# An antibody against a charged loop of RPABC3

A surface loop that mixes acidic and basic side chains with prolines and exposed backbone is an awkward thing to bind. Its polar groups are already well served by water, and a binder must compensate for the water it displaces. Such a loop, with a neighboring strand and helix, forms our site on RPABC3, a subunit shared by DNA-directed RNA polymerases I, II and III, here from a flowering plant.

Target sequence: MVATLFEDIFTVTKINPDGVLFEKVDRIVAKGNQFEKILQVDVNKDIYPIALNDTLKIVLVSTINLDGTPDSGYYVQGNRKSLADEYEYVMQGKLYRIPEGRSPDELKIIVSFGGLLMELSADSSIAAKFELDQRVFILIRKIRTDR

Starting antibody Fv: VH: QVQLQESGAELVRPGASVKLSCKASGYTVTDYNINWVKQRPGQGLEWIGNISFDDGETNYNQKFKDKATLTVDKSSNTAYIQLSSPTSEDSAVYYCTRRGLGDSYWGQGTTLTVSA VL: DIQLTQSPALMSASPGEKVTMTCSASSSIYVLYWYQQKPRSSPKPWIYLTSNLASGVPARFSGSGSGTSYSLTISSMEAEDAATYYCQQLNSYPATFGGGTKLELK

All structures and binding outcomes here come from computational prediction, and none has been measured. Numbering runs sequentially along each chain rather than following an antibody convention.

At the outset, heavy-chain Asp31 and Asp55 pair with target Arg97 and Arg102, respectively, while heavy-chain Arg99 pairs with target Glu100 and Asp105. The light chain meets target Pro104, Asp105 and the helix at Ser124. Each mutant is built on the working design, the best so far, and compared with it.

## 1. Heavy-chain 57 and 99, light-chain 33 and 49

The mutant with aspartate in place of heavy-chain Glu57, tryptophan in place of heavy-chain Arg99, leucine in place of light-chain Tyr33 and methionine in place of light-chain Leu49 should bind far less avidly than the working design. No reliable pose emerges.

Tryptophan cannot reproduce Arg99's salt bridges to target Glu100 and Asp105, and leucine lacks the hydroxyl with which Tyr33 hydrogen-bonds to target Ser124. Either loss could matter, but simultaneous swaps leave the cause open.

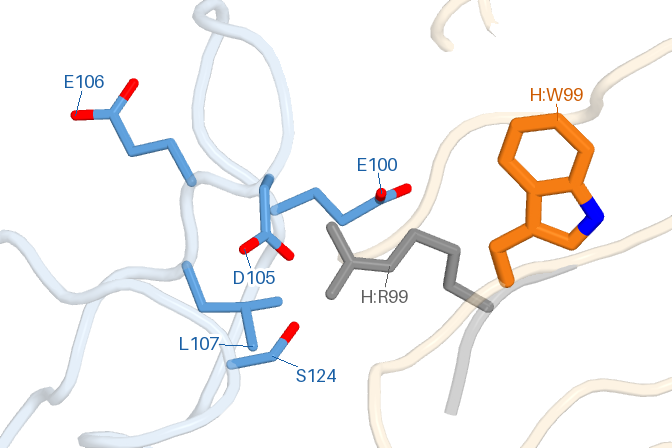
Tryptophan in place of heavy-chain Arg99, laid onto the earlier pose near target Glu100, Asp105 and Ser124, with the old side chain gray, the new one orange and target residues blue. In every panel, a dashed line is a polar contact in that particular model; the discussion ignores those that don't recur across predictions.

## 2. Heavy-chain 101

Here we model tyrosine in place of heavy-chain Leu101, and it appears to leave binding essentially unaffected. This CDR-H3 leucine rests against target Ile98. The ring keeps that contact and also reaches target Leu107, but the extra hydrophobic contact brings no evident benefit, so leucine stays.

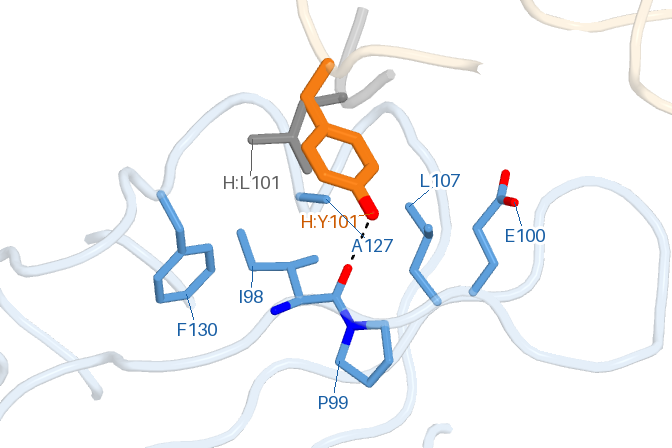
Tyrosine in place of heavy-chain Leu101, with target Ile98, Leu107 and Phe130.

## 3. Light-chain 90

With asparagine in place of light-chain Leu90, predicted binding trails far behind that of the working design. The leucine, in CDR-L3, lies against target Asp105, and the mutant cannot be placed with confidence. An amide might seem a better neighbor for a carboxylate, but perhaps this position needs a longer run of aliphatic carbon.

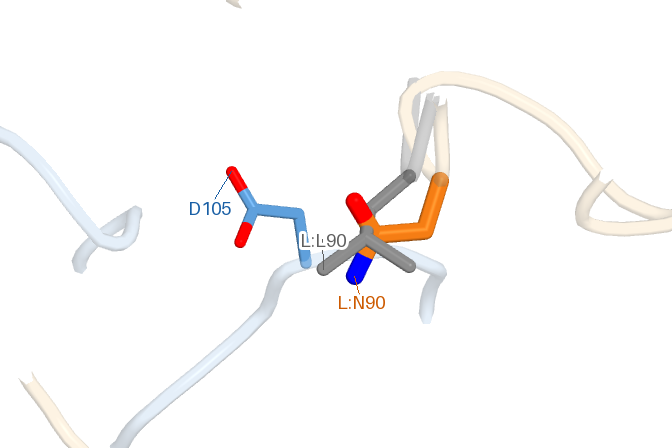
Asparagine in place of light-chain Leu90, laid onto the earlier pose beside target Asp105.

## 4. Heavy-chain 31, 33 and 99, light-chain 90

Once we have asparagine in place of heavy-chain Asp31, aspartate in place of heavy-chain Asn33, glutamate in place of heavy-chain Arg99 and serine in place of light-chain Leu90, the antibody is predicted to become a much weaker binder.

Without a dependable pose, we can only reason from the old contacts. Position 31 loses the charge that pairs with target Arg97, while positions 33 and 99 bring acids up to target Glu100. Repulsion is plausible, although shortening Leu90 could also be responsible.

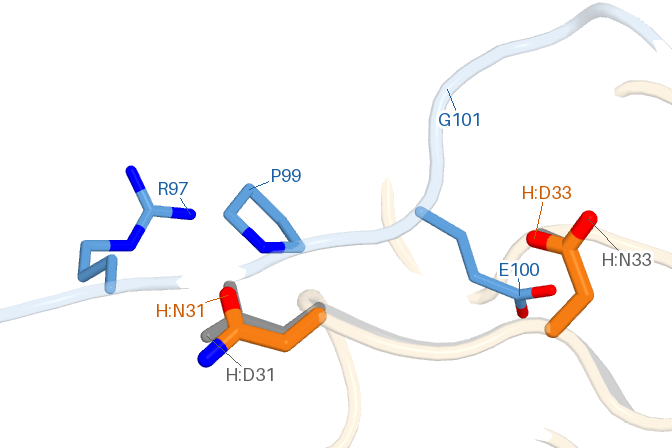
Asparagine in place of heavy-chain Asp31 and aspartate in place of heavy-chain Asn33, laid onto the earlier pose near target Arg97 and Glu100.

## 5. Heavy-chain 57

In the presence of tyrosine in place of heavy-chain Glu57, modeled binding appears enhanced. The glutamate, in CDR-H2, only grazes target Arg102, whereas the ring packs against it. Aromatic faces suit arginine's flat guanidinium group and aliphatic stem.

Heavy-chain Asn33 and Asn59 also gain hydrogen bonds to the backbone of target Gly101 and Arg102, respectively, and light-chain Tyr93 now meets target Ser103. I infer that the ring helps seat the whole loop. This mutant becomes the working design.

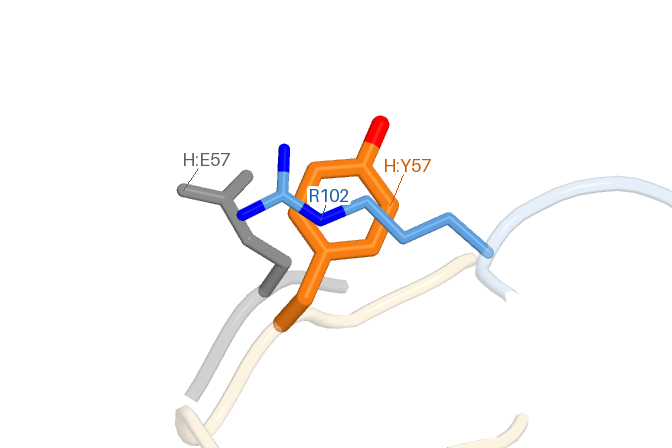
Tyrosine in place of heavy-chain Glu57, beside target Arg102.

## 6. Heavy-chain 101

For alanine in place of heavy-chain Leu101, the predicted effect on binding is about neutral. The small side chain meets target Ala127 instead of Ile98, and heavy-chain Arg99 loses its packing against target Leu107. Since both tyrosine and alanine are tolerated, size at 101 seems to matter little. The working design keeps leucine.

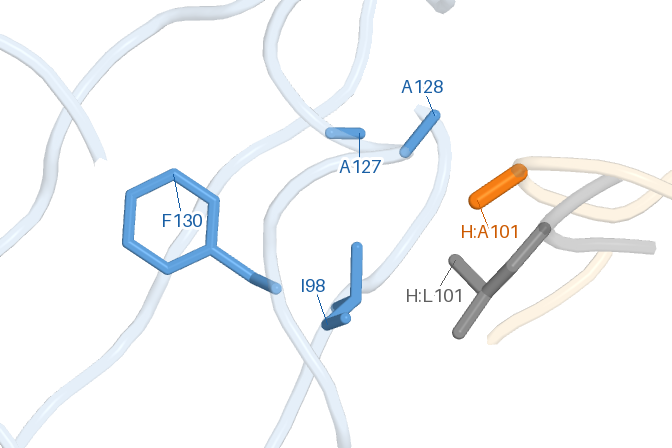
Alanine in place of heavy-chain Leu101, with target Ile98 and Ala127.

## 7. Heavy-chain 57, 59 and 101, light-chain 49

The mutant with phenylalanine in place of heavy-chain Tyr57, leucine in place of heavy-chain Asn59, threonine in place of heavy-chain Leu101 and isoleucine in place of light-chain Leu49 should bind much less avidly than the working design. Its pose is uncertain.

Leucine cannot make Asn59's side-chain hydrogen bond to the backbone of target Arg102, and branching at 49 may disturb packing on target Ser124. Phenylalanine keeps the ring at 57, but in this company we cannot tell whether the hydroxyl matters.

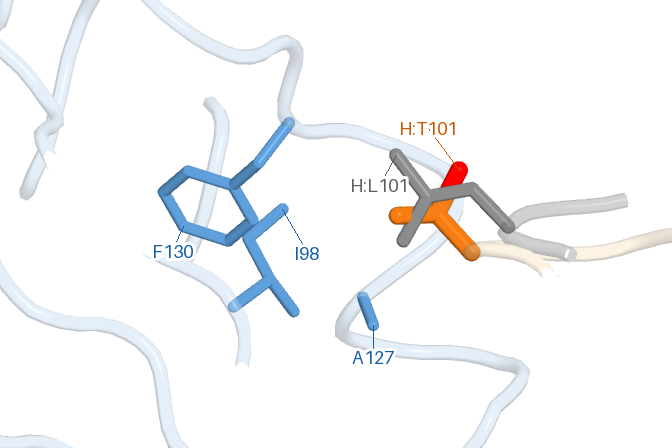
Threonine in place of heavy-chain Leu101, with target Ile98, Ala127 and Phe130.

## 8. Light-chain 30

Next we model lysine in place of light-chain Tyr30, and binding appears about the same. In the working design this CDR-L1 tyrosine hydrogen-bonds to target Asp105, while the lysine forms a salt bridge with target Asp123. One polar contact replaces another, apparently at even value, and the swap is not kept.

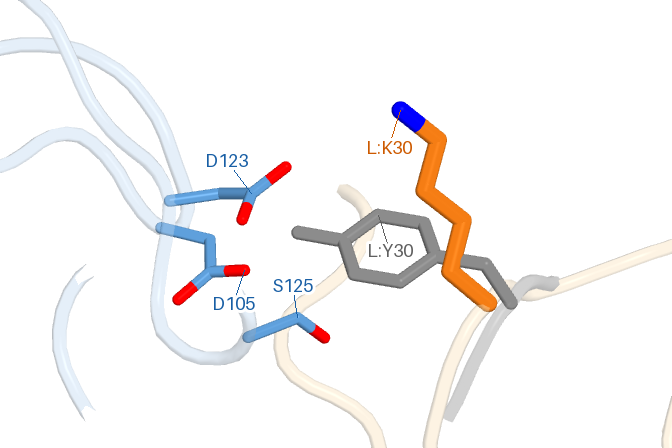
Lysine in place of light-chain Tyr30, with target Asp105 and Asp123.

## 9. Heavy-chain 57 and 101, light-chain 30 and 93

With lysine in place of heavy-chain Tyr57, methionine in place of heavy-chain Leu101, isoleucine in place of light-chain Tyr30 and glycine in place of light-chain Tyr93, predicted binding falls far short of the working design's.

No convincing complex results. Lysine would put a positive charge beside target Arg102, and glycine removes the ring lying on target Ser103 and Pro104. Positions 101 and 30 have tolerated other swaps, making them less likely suspects, though nothing is isolated here.

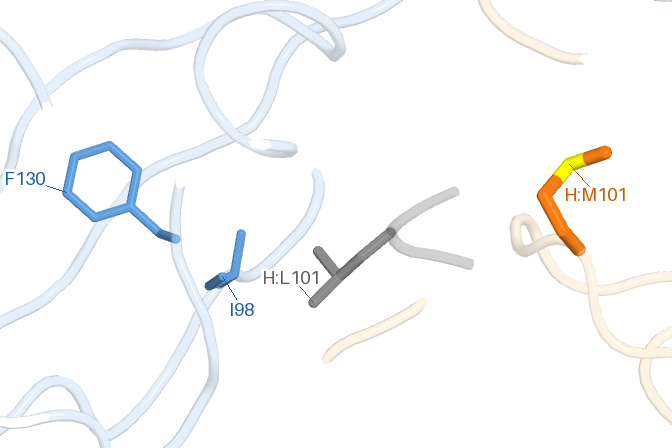
Methionine in place of heavy-chain Leu101, laid onto the earlier pose near target Ile98 and Phe130.

## 10. Heavy-chain 31, 32 and 57, light-chain 49

Once the antibody carries phenylalanine in place of heavy-chain Asp31, serine in place of heavy-chain Tyr32, valine in place of heavy-chain Tyr57 and phenylalanine in place of light-chain Leu49, it is expected to be a far weaker binder.

Again the placement is unreliable. The swaps remove the acid facing target Arg97 and the ring against Arg102, and add bulk beside Ser124. Tyr32 by now only brushes the target. Several losses may be compounding.

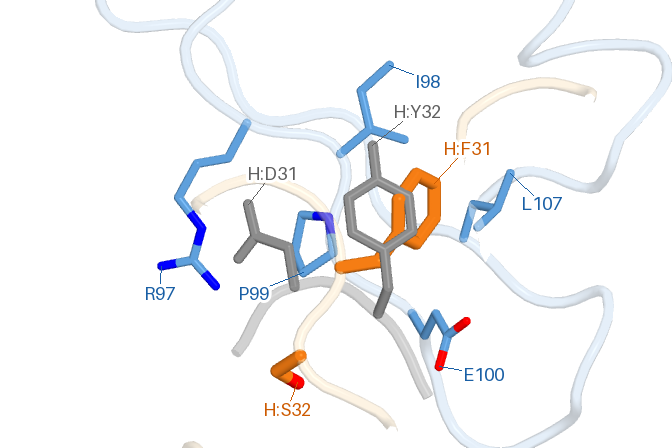
Phenylalanine in place of heavy-chain Asp31 and serine in place of heavy-chain Tyr32, with target Arg97, Ile98 and Glu100.

## 11. Light-chain 93

In the presence of glycine in place of light-chain Tyr93, this time alone, modeled binding appears diminished. Packing against target Ser103 and Pro104 dwindles to a faint touch on the proline. Heavy-chain Arg99 gains a hydrogen bond to target Ser124, evidently too little to compensate. Aromatic rings pack well on proline, which probably explains why tyrosine is worth keeping.

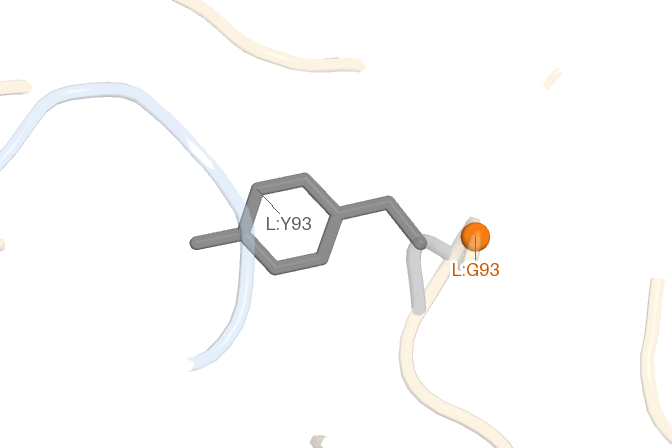
Glycine in place of light-chain Tyr93, with the old binder laid onto the new pose and no target residue near enough to draw.

## 12. Heavy-chain 101, light-chain 30, 90 and 92

For alanine in place of heavy-chain Leu101, lysine in place of light-chain Tyr30, lysine in place of light-chain Leu90 and threonine in place of light-chain Ser92, the predicted effect on binding is favorable. All four swaps enter the working design.

The contacts do not explain this. Ala101 only grazes target Ala128, Lys30 finds no steady partner, and positions 90 and 92 remain in marginal contact near target Pro104. Heavy-chain Arg99 even loses its salt bridges, and light-chain Tyr33 its hydrogen bond to target Ser124.

Added positive charge may suit the region around target Asp105, and lysine keeps aliphatic length at 90. Still, the swaps at 101 and 30 were each neutral alone and the others are untested singly, so the gain belongs to the set.

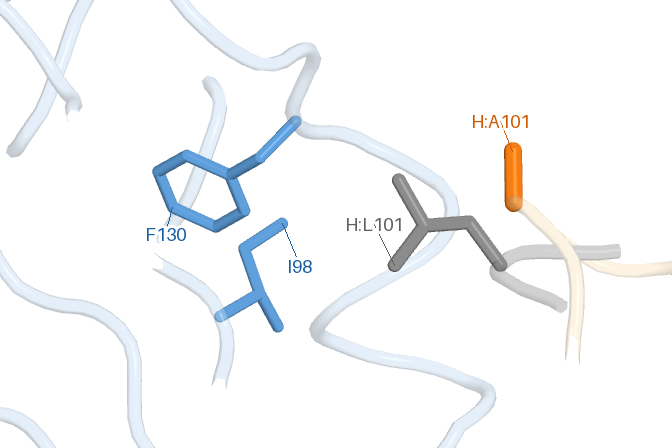
Alanine in place of heavy-chain Leu101, with target Ile98 and Phe130.

## 13. Light-chain 93

The mutant with lysine in place of light-chain Tyr93 should bind far less avidly than the working design. Like glycine, lysine gives up the packing on target Ser103 and scarcely reaches Pro104. A flexible chain seems a poor substitute for a flat ring, so tyrosine stays.

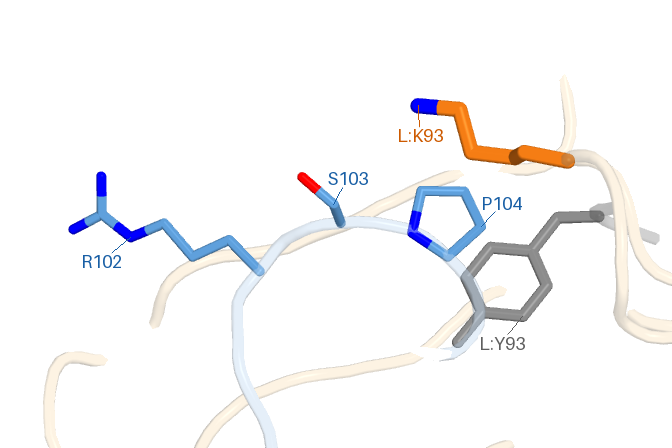
Lysine in place of light-chain Tyr93, with target Arg102, Ser103 and Pro104.

## 14. Heavy-chain 57

When we model aspartate in place of heavy-chain Tyr57, it appears to impair binding severely. Aspartate does form a salt bridge with target Arg102, but the pose shifts. Heavy-chain Tyr32 gains packing on target Glu100, while the backbone hydrogen bonds and Ser103 contact that arrived with Tyr57 disappear. The ring's value probably lies in positioning the loop, which this charge pair fails to do.

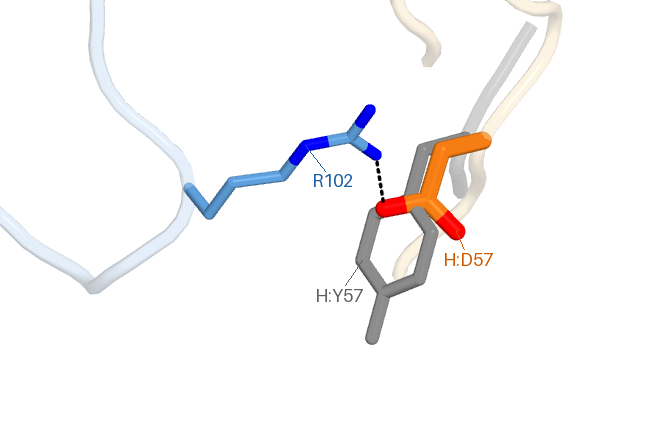
Aspartate in place of heavy-chain Tyr57, beside target Arg102.

## What this target wants

The best design is mutant 12, carrying heavy-chain Tyr57 and Ala101 and light-chain Lys30, Lys90 and Thr92. It has a confidently modeled interface and is predicted to bind far better than the starting antibody.

Final sequence: VH: QVQLQESGAELVRPGASVKLSCKASGYTVTDYNINWVKQRPGQGLEWIGNISFDDGYTNYNQKFKDKATLTVDKSSNTAYIQLSSPTSEDSAVYYCTRRGAGDSYWGQGTTLTVSA VL: DIQLTQSPALMSASPGEKVTMTCSASSSIKVLYWYQQKPRSSPKPWIYLTSNLASGVPARFSGSGSGTSYSLTISSMEAEDAATYYCQQKNTYPATFGGGTKLELK

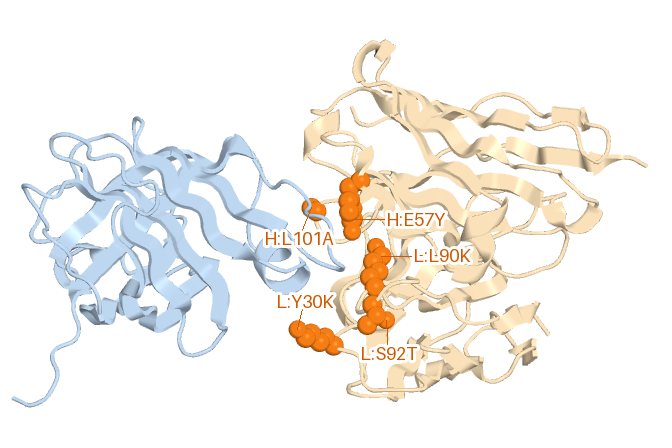
The final complex, with the target pale blue, the binder pale orange and side chains that differ from the start as orange spheres.

The predictions most clearly favor tyrosine at heavy-chain 57, against target Arg102, and at light-chain 93, against target Ser103 and Pro104. Around these rings, heavy-chain Asp31 and Asp55 pair with target Arg97 and Arg102, and heavy-chain Asn33 and Asn59 hydrogen-bond to the loop backbone. Heavy-chain Arg99 bonds to the backbone of target Ile98 and packs on Glu100 and Leu107, while light-chain Leu49 covers target Ser124 and Ser125. None of these supporting residues is tested alone, but keeping them is prudent.

Heavy-chain 101 and light-chain 30 offer room to vary, and light-chain 90 seems to prefer leucine or lysine to a short polar side chain. The predictions argue against asparagine at light-chain 90, glycine or lysine at light-chain 93, and an acid at heavy-chain 57, even one that forms a salt bridge.